# Side-chain replacements in an antibody Fv against wheat ribosomal protein bL33c

The target was large ribosomal subunit protein bL33c from Triticum aestivum.

Target sequence: MAKGKDVRIRVILECISCVRKGANEESTGISRYSTQKNRHNTPGQLEFKKFCRYCRKHTTHHEIKK

Starting Fv, numbered sequentially along each chain: VH: QVQLVQSGAEVKKPGSSVKVSCKASGYTFTSYDIEWVRQAPGQGLEWMGIINPGDDDKDYNQRFKGRVTITADESTSTAYMELSSLRSEDTAVYYCARSSRSYRPALDLWGQGTLVTVSS VL: DIVMTQTPLSLSVTPGQPASISCRSSQSLLDSKGRNLLHWYLQKPGQSPQLLIYEASNRASGVPDRFSGSGSGTDFTLKISRVEAEDVGVYYCMQDYEHPPTFGQGTKLEIK

Modelled complex:
Amino acid sequence: MAKGKDVRIRVILECISCVRKGANEESTGISRYSTQKNRHNTPGQLEFKKFCRYCRKHTTHHEIKK
Amino acid sequence: QVQLVQSGAEVKKPGSSVKVSCKASGYTFTSYDIEWVRQAPGQGLEWMGIINPGDDDKDYNQRFKGRVTITADESTSTAYMELSSLRSEDTAVYYCARSSRSYRPALDLWGQGTLVTVSS
Amino acid sequence: DIVMTQTPLSLSVTPGQPASISCRSSQSLLDSKGRNLLHWYLQKPGQSPQLLIYEASNRASGVPDRFSGSGSGTDFTLKISRVEAEDVGVYYCMQDYEHPPTFGQGTKLEIK
């Protein structure tokens, strides 16, 4: 294993509900959070429940691919 | 008339708590979120947190972690913000504001502000 | 947190003349649906802030059409085509793109 044991990267979490909804009557924003993860300790995409101001409740936020 | 009316100014000692009220009138209280923003003397605006009064779901700015509690009472159409473990740098005007449904959660209605002074 | 930087921090304008205020964000505020999540507020002396412009370019209800907003991505501008005495106060931009929402430091507009 290489020596990159403490490589932390910034990832963006987006509200799945916001992304899946099209523009309803008016435009809607997409809730985003920034967090860090250790690439070696969390190889999969992150998923958390976070408050979404556009859905007005906690919704699933999913790490987006760059 | 659509408005948010806040409780009066308070003077507090370091280490104590303050609870500011924000009474909504003229619109359906549970249909809009209430957000809290503060402004230290001569400084800019700082976002504190948000509550959905309909289901009590809420969120906070991490910089206030553990010190801020936001609540709402549907029966009185009133939101509350409580800040604990007060320090002198918490001296500020505290605003409640309504998240606009027509403006994609922009803050379209603001209370008059509540001055909280923390001094020994 | 996204840093919002306003310029100038203050300006003094002769009544009837135009004014322009810049807001720059540390990251793009343009979402995947083509919206710029940037809002402008005015705080008149002794008053609470009031919404002027939402999503970079849309005037809030009751805001005179001498106010206009423009820009995209990281660079945004608020323009007043003809400044009136009632326009004095501090102007703030605010991003709603990434939690937590953050404000610019403000631009004080005065009449000279």

Every structure and effect described here came from a computed prediction of the interface, not from measurement.

## Light K33F

Light K33F, in CDR-L1, left predicted binding essentially unchanged, and the starting design remained the baseline. The lysine had hydrogen-bonded to the backbone of target C18 and rested against I30. Phenylalanine lost that bond but covered target G22, A23 and I30, apparently an even trade.

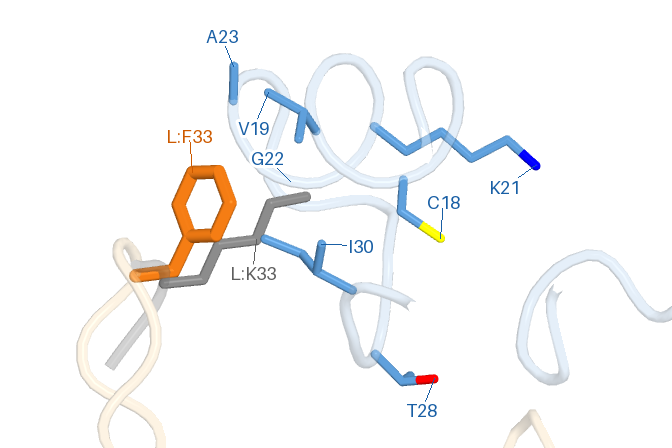
Light K33F near target C18, G22, A23 and I30, with the old side chain gray, the new one orange and target residues blue. Dashes in these pictures mark polar contacts in a single prediction; the discussion ignores those that don't recur across predictions.

## Light H99W

The predicted effect of light H99W, in CDR-L3, was slightly negative, and histidine stayed. Tryptophan kept the backbone hydrogen bond with target R32 and reached beyond Y33 to F51 and R53. However, heavy E35 lost its salt bridge to target R53, and heavy D59 its hydrogen bond to target Y33, suggesting that the larger ring disturbed its polar neighbours.

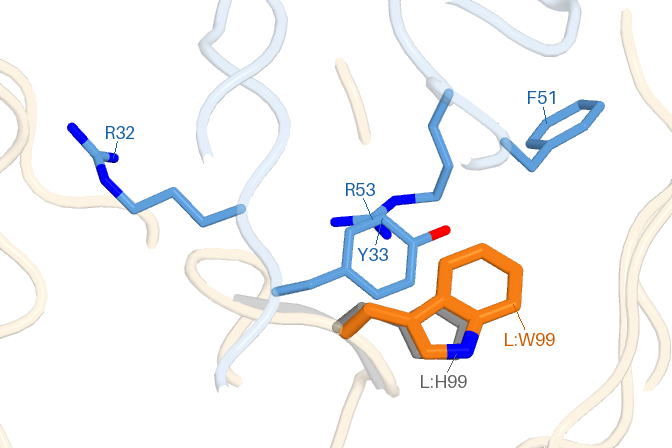
Light H99W with target R32, Y33, F51 and R53.

## Heavy T30Y/I50A/D55E and light K33Y

With heavy T30Y/I50A/D55E and light K33Y, the modelled interface deteriorated, and the candidate was dropped. Heavy Y30 kept its backbone bond to target R56, heavy E55 found no steady partner, and light Y33 bonded to the backbone of target V19 and A23. Shortening heavy I50 in CDR-H2 removed its packing against target F51, a plausible cost that was not tested alone.

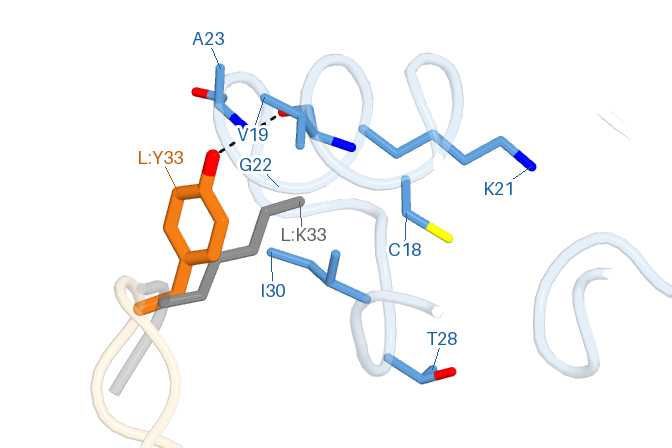
Light K33Y near target V19, G22, A23 and I30.

## Heavy T30S

Heavy T30S, in CDR-H1, had a neutral predicted effect and was not kept. Either residue bonded to target R56 through its own backbone, which probably made the side chain unimportant.

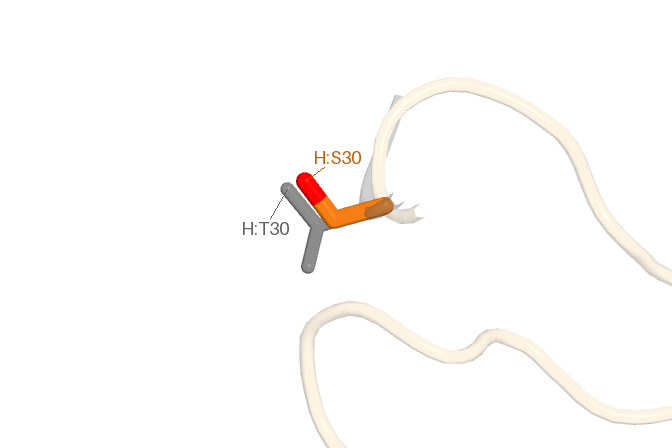
Heavy T30S, with no target residue near enough to be drawn.

## Heavy D55L and light Y97F

Heavy D55L with light Y97F improved the modelled interface and became the baseline. In CDR-H2, the aspartate had only grazed target R56 and K57, whereas leucine lay against K57, whose long hydrocarbon stem can suit a nonpolar partner. In CDR-L3, phenylalanine kept the tyrosine's packing against target R32 without its hydrogen bond. The new leucine contact was a likely contributor, although neither replacement was isolated.

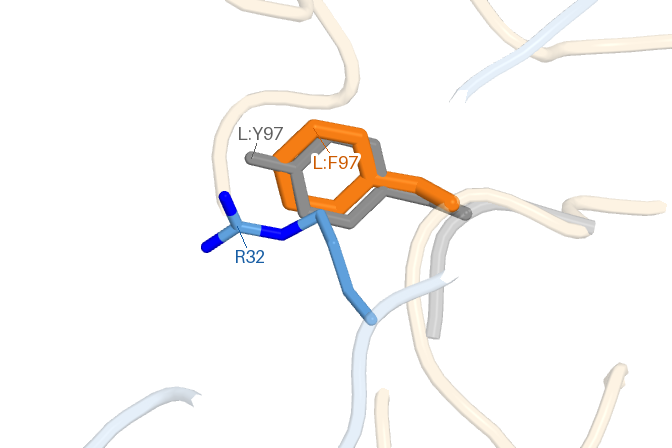
Light Y97F beside target R32.

## Heavy Y32Q/S102L and light F97Y/E98T

Predicted binding was about the same after heavy Y32Q/S102L and light F97Y/E98T, so the baseline stood. Light T98 gave up the glutamate's salt bridge to target R10 and lay against R32 and Y33. The restored light Y97 touched target R32 without hydrogen bonding, and the heavy replacements made little or no contact.

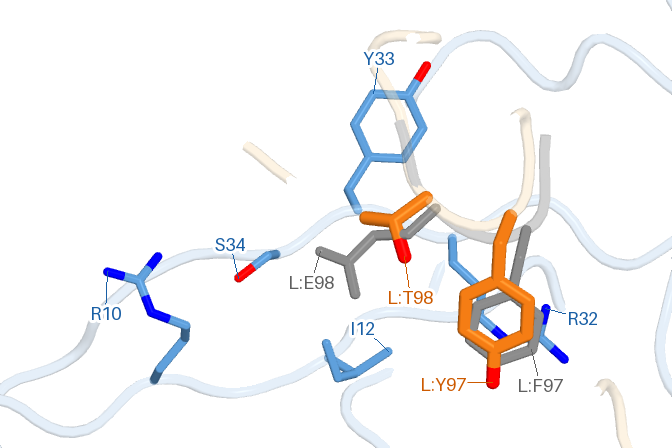
Light F97Y/E98T with target R10, R32 and Y33.

## Heavy Y32Q

On its own, heavy Y32Q had a slightly positive predicted effect and entered the baseline. Tyrosine and glutamine at this CDR-H1 position each merely brushed target R56, so the contacts did not explain the gain.

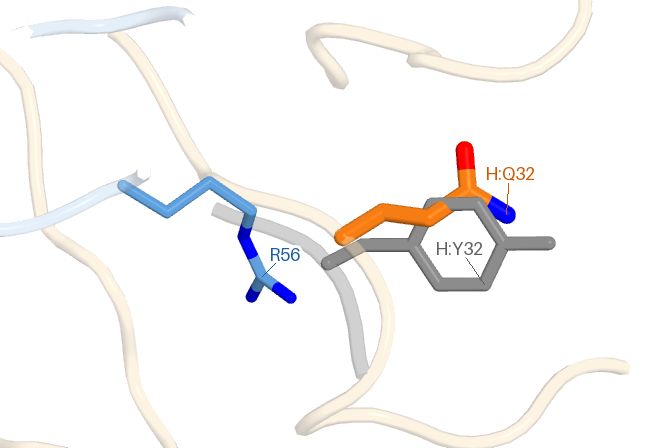
Heavy Y32Q near target R56.

## Heavy D33Y/I50E/N52D and light P101D

Heavy D33Y/I50E/N52D with light P101D greatly reduced predicted binding and was discarded. In the baseline, heavy D33 had formed a salt bridge with target R56, heavy N52 had hydrogen-bonded to the same arginine, and heavy I50 had lain against target F51 and R53. The candidate could not be placed reliably, leaving its contacts unknown. Altering these neighbours together, with a charge introduced beside a phenyl ring, may have disrupted the site.

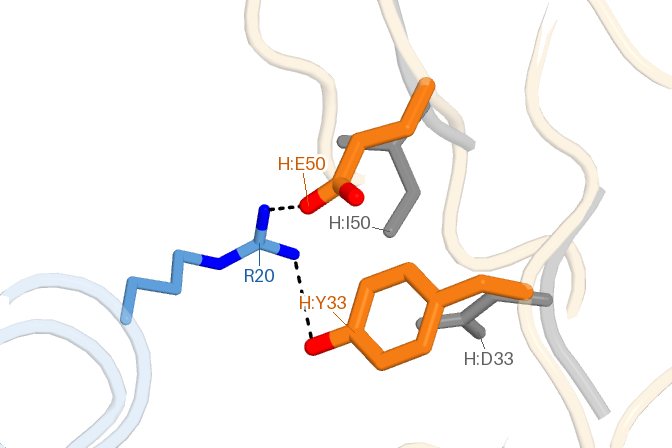
Heavy D33Y/I50E near target R20, with the old binder superimposed on the new pose.

## Heavy Q32Y/D33L/P105N and light L37K

The modelled interface improved with heavy Q32Y/D33L/P105N and light L37K, and all were carried into the baseline, returning heavy position 32 to tyrosine. In CDR-H1, heavy L33 traded the salt bridge to target R56 for packing against both R53 and R56.

In CDR-H3, where proline had lacked a steady contact in the preceding baseline, heavy N105 hydrogen-bonded to target T28 and the R53 backbone and rested against Y54. In CDR-L1, light L37 had scarcely reached target Y54, while lysine lay against it and bonded to the T28 backbone. Unlike proline and leucine, these side chains can donate hydrogen bonds, which may have helped secure the target loops. No single replacement could be credited.

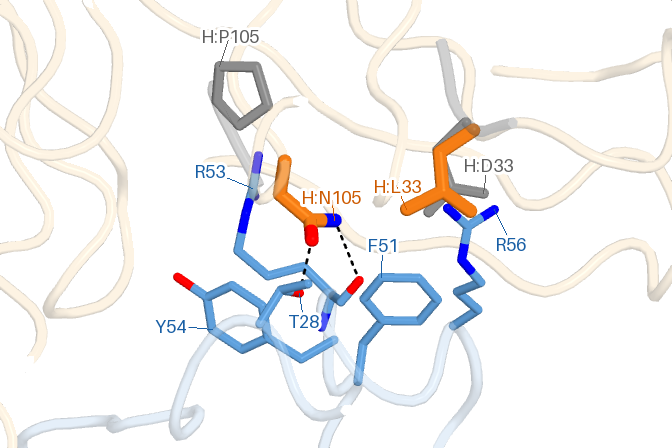
Heavy D33L/P105N among target T28, F51, R53, Y54 and R56.

## Heavy K58M/N105P

Heavy K58M/N105P had a negative predicted effect and was set aside. Heavy position 58, in CDR-H2, stayed at the fringe of target F51 and H58. Proline lost the asparagine's hydrogen bonds to target T28 and R53 and most of its contact with Y54. That loss seemed the likelier cause, though the methionine could not be cleared.

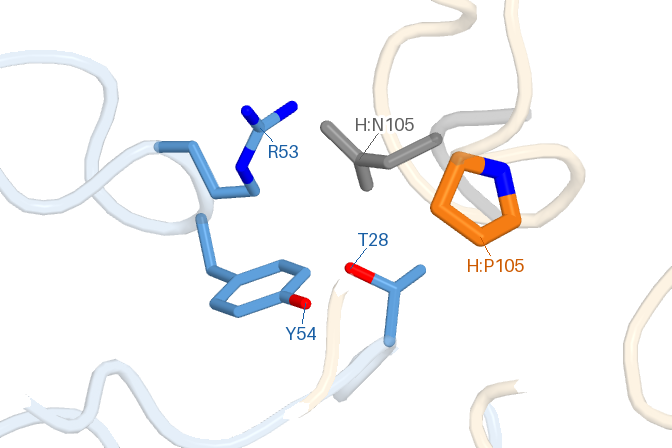
Heavy N105P with target T28, R53 and Y54.

## Heavy K58A and light H99V

Predicted binding was reduced by heavy K58A with light H99V, and neither was retained. Valine preserved the histidine's backbone bond with target R32 and its packing against Y33, while heavy position 58 remained peripheral. Elsewhere, heavy D57 stopped packing against target K57, but the contacts offered no clear explanation.

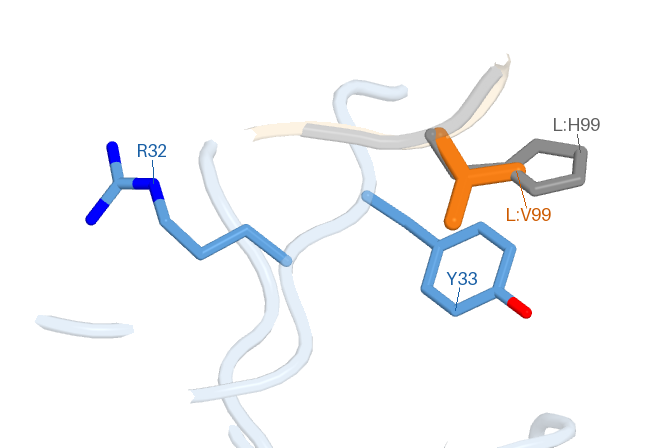
Light H99V beside target R32 and Y33.

## Heavy D57S and light K33F/D96T/E98G

After heavy D57S and light K33F/D96T/E98G, the modelled interface deteriorated sharply, and the baseline was kept. No dependable arrangement of the complex emerged. Previously, heavy D57 had hydrogen-bonded to target H58, light D96 had lain against target R53, and light E98 had formed salt bridges with target R10 and R32. Since light K33F had been neutral alone, removing these acidic residues together from a basic site was the more probable cause.

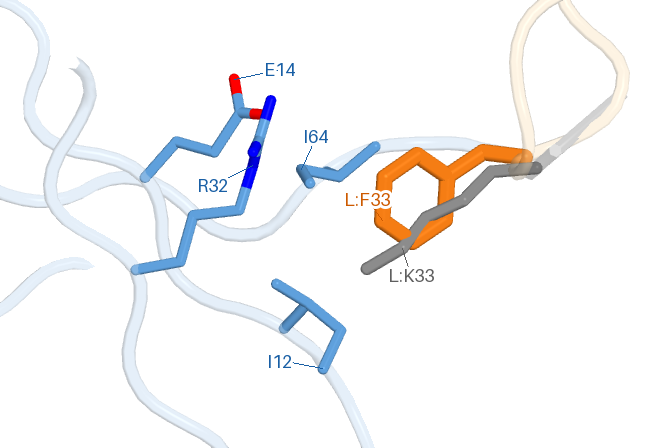
Light K33F near target I12, E14, R32 and I64, with the old binder superimposed on the new pose.

## Light P101W

Light P101W, in CDR-L3, made no appreciable difference to predicted binding and was not adopted. Tryptophan pressed against target R53, which proline had hardly reached. Heavy I50 lost its own contact with that arginine, so one contact may simply have displaced another.

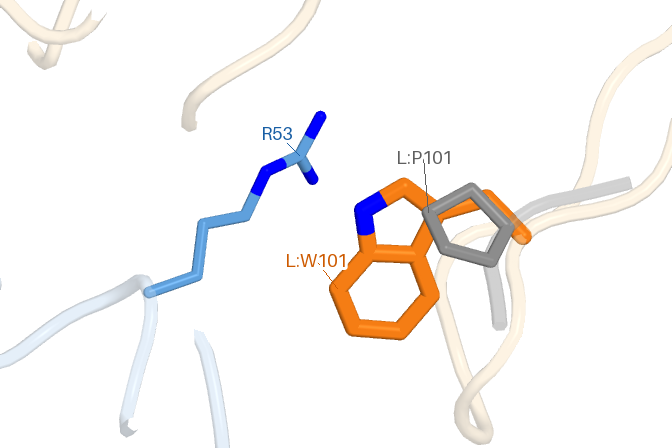
Light P101W beside target R53.

## Heavy R101S

The predicted effect of heavy R101S, in CDR-H3, was neutral, and arginine stayed. Serine removed a positive charge near target R56 but also gave up packing against T28. Relief of repulsion and loss of contact may have cancelled.

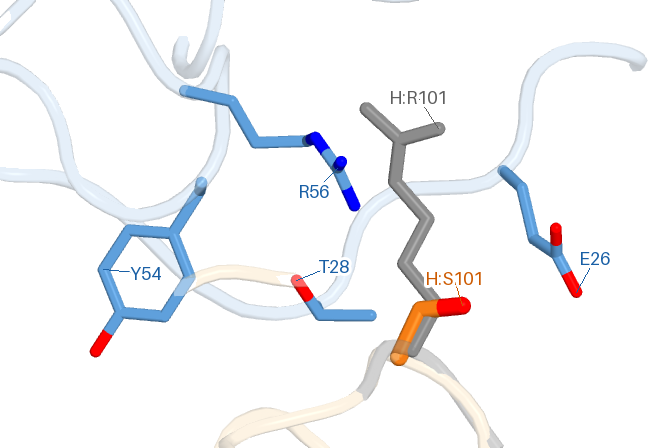
Heavy R101S with target E26, T28, Y54 and R56.

## Heavy R104M and light R35D/D96L/P101E

Heavy R104M with light R35D/D96L/P101E left predicted binding about level, and the baseline held. Heavy M104 still touched target T28, and light L96 preserved the aspartate's contacts with target R53 and Y54. In CDR-L1, light D35 lost the arginine's hold on target S27 to G29. A new salt bridge from light E101 to target R53 possibly compensated.

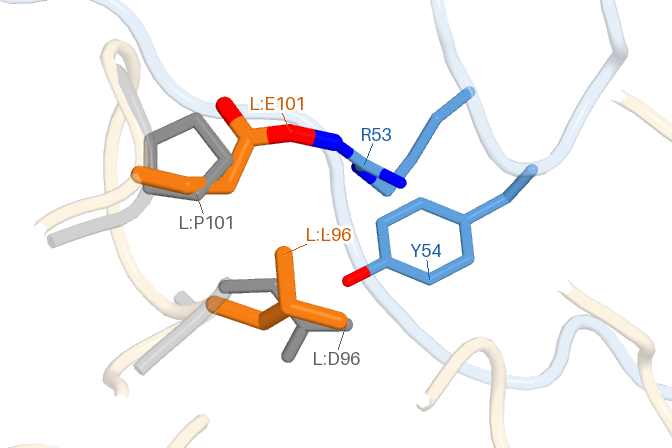
Light D96L/P101E with target R53 and Y54.

## Heavy S100I

With heavy S100I, in CDR-H3, the modelled interface was no better or worse, and serine was retained. Serine had only skimmed target R56, and isoleucine made no lasting contact, so the extra nonpolar bulk apparently found no partner.

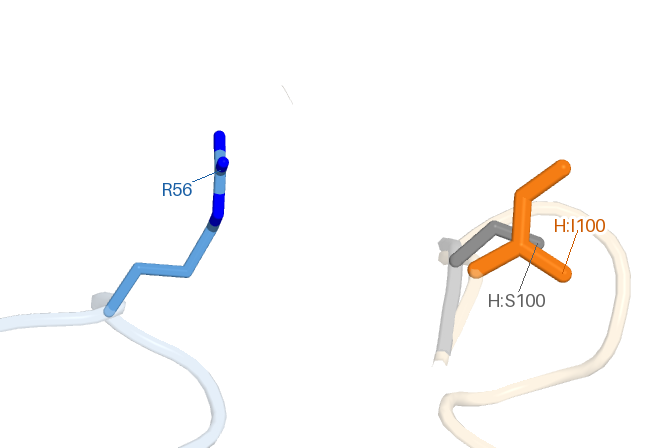
Heavy S100I near target R56.

## Heavy R104G and light K33F

Predicted binding was effectively unchanged by heavy R104G with light K33F, which were not carried forward. Glycine lost the arginine's contact with target T28. Phenylalanine exchanged hydrogen bonds to the backbone of target C18, V19 and K21 for broader packing across V19, G22, A23 and I30, again suggesting that this patch accepted either chemistry.

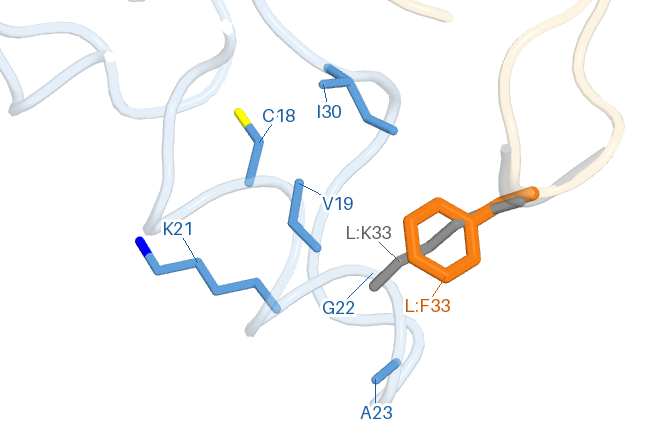
Light K33F among target C18, V19, K21, G22, A23 and I30.

## The final design

The best design carried heavy D33L/D55L/P105N and light L37K/Y97F. Its predicted binding was greatly improved over the start, and its interface was modelled with confidence.

Final sequence: VH: QVQLVQSGAEVKKPGSSVKVSCKASGYTFTSYLIEWVRQAPGQGLEWMGIINPGLDDKDYNQRFKGRVTITADESTSTAYMELSSLRSEDTAVYYCARSSRSYRNALDLWGQGTLVTVSS VL: DIVMTQTPLSLSVTPGQPASISCRSSQSLLDSKGRNKLHWYLQKPGQSPQLLIYEASNRASGVPDRFSGSGSGTDFTLKISRVEAEDVGVYYCMQDFEHPPTFGQGTKLEIK

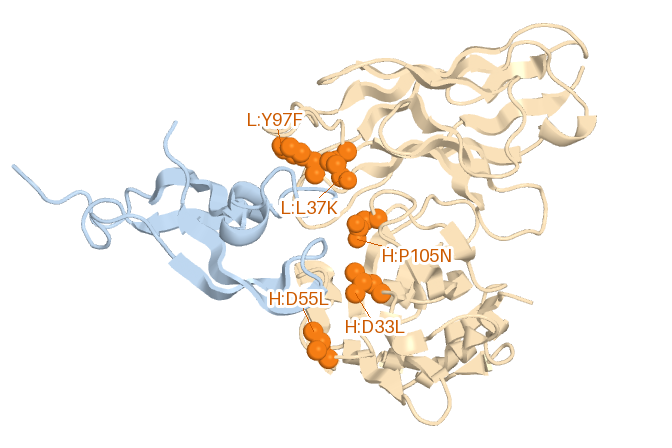
The whole final complex, with the target pale blue, the binder pale orange and side chains that differ from the start as orange spheres.

## What the target wants from a binder

The predictions favored meeting this basic surface with both acidic and nonpolar side chains. Heavy E35 paired with target R53, light E98 paired with target R10 and R32, and heavy D57 and D59 hydrogen-bonded to target H58 and Y33, respectively. Aliphatic residues at heavy 33, 50 and 55 covered target F51, R53, R56 and K57, while an aromatic ring at light 97 lay against target R32. Around target T28 and Y54, the favored combination placed hydrogen-bond donors at heavy 105 and light 37. Most of these preferences were inferred from grouped replacements.

Heavy 30, 100, 101 and 104 and light 33 tolerated change without predicted gain. The predictions favored keeping histidine at light 99, and disfavored the combinations that shortened heavy I50, replaced heavy K58 or restored proline at heavy 105. Most of all, they argued against the combinations that reworked heavy 33, 50 and 52 together or stripped the acidic side chains from heavy 57 and light 96 and 98 at once.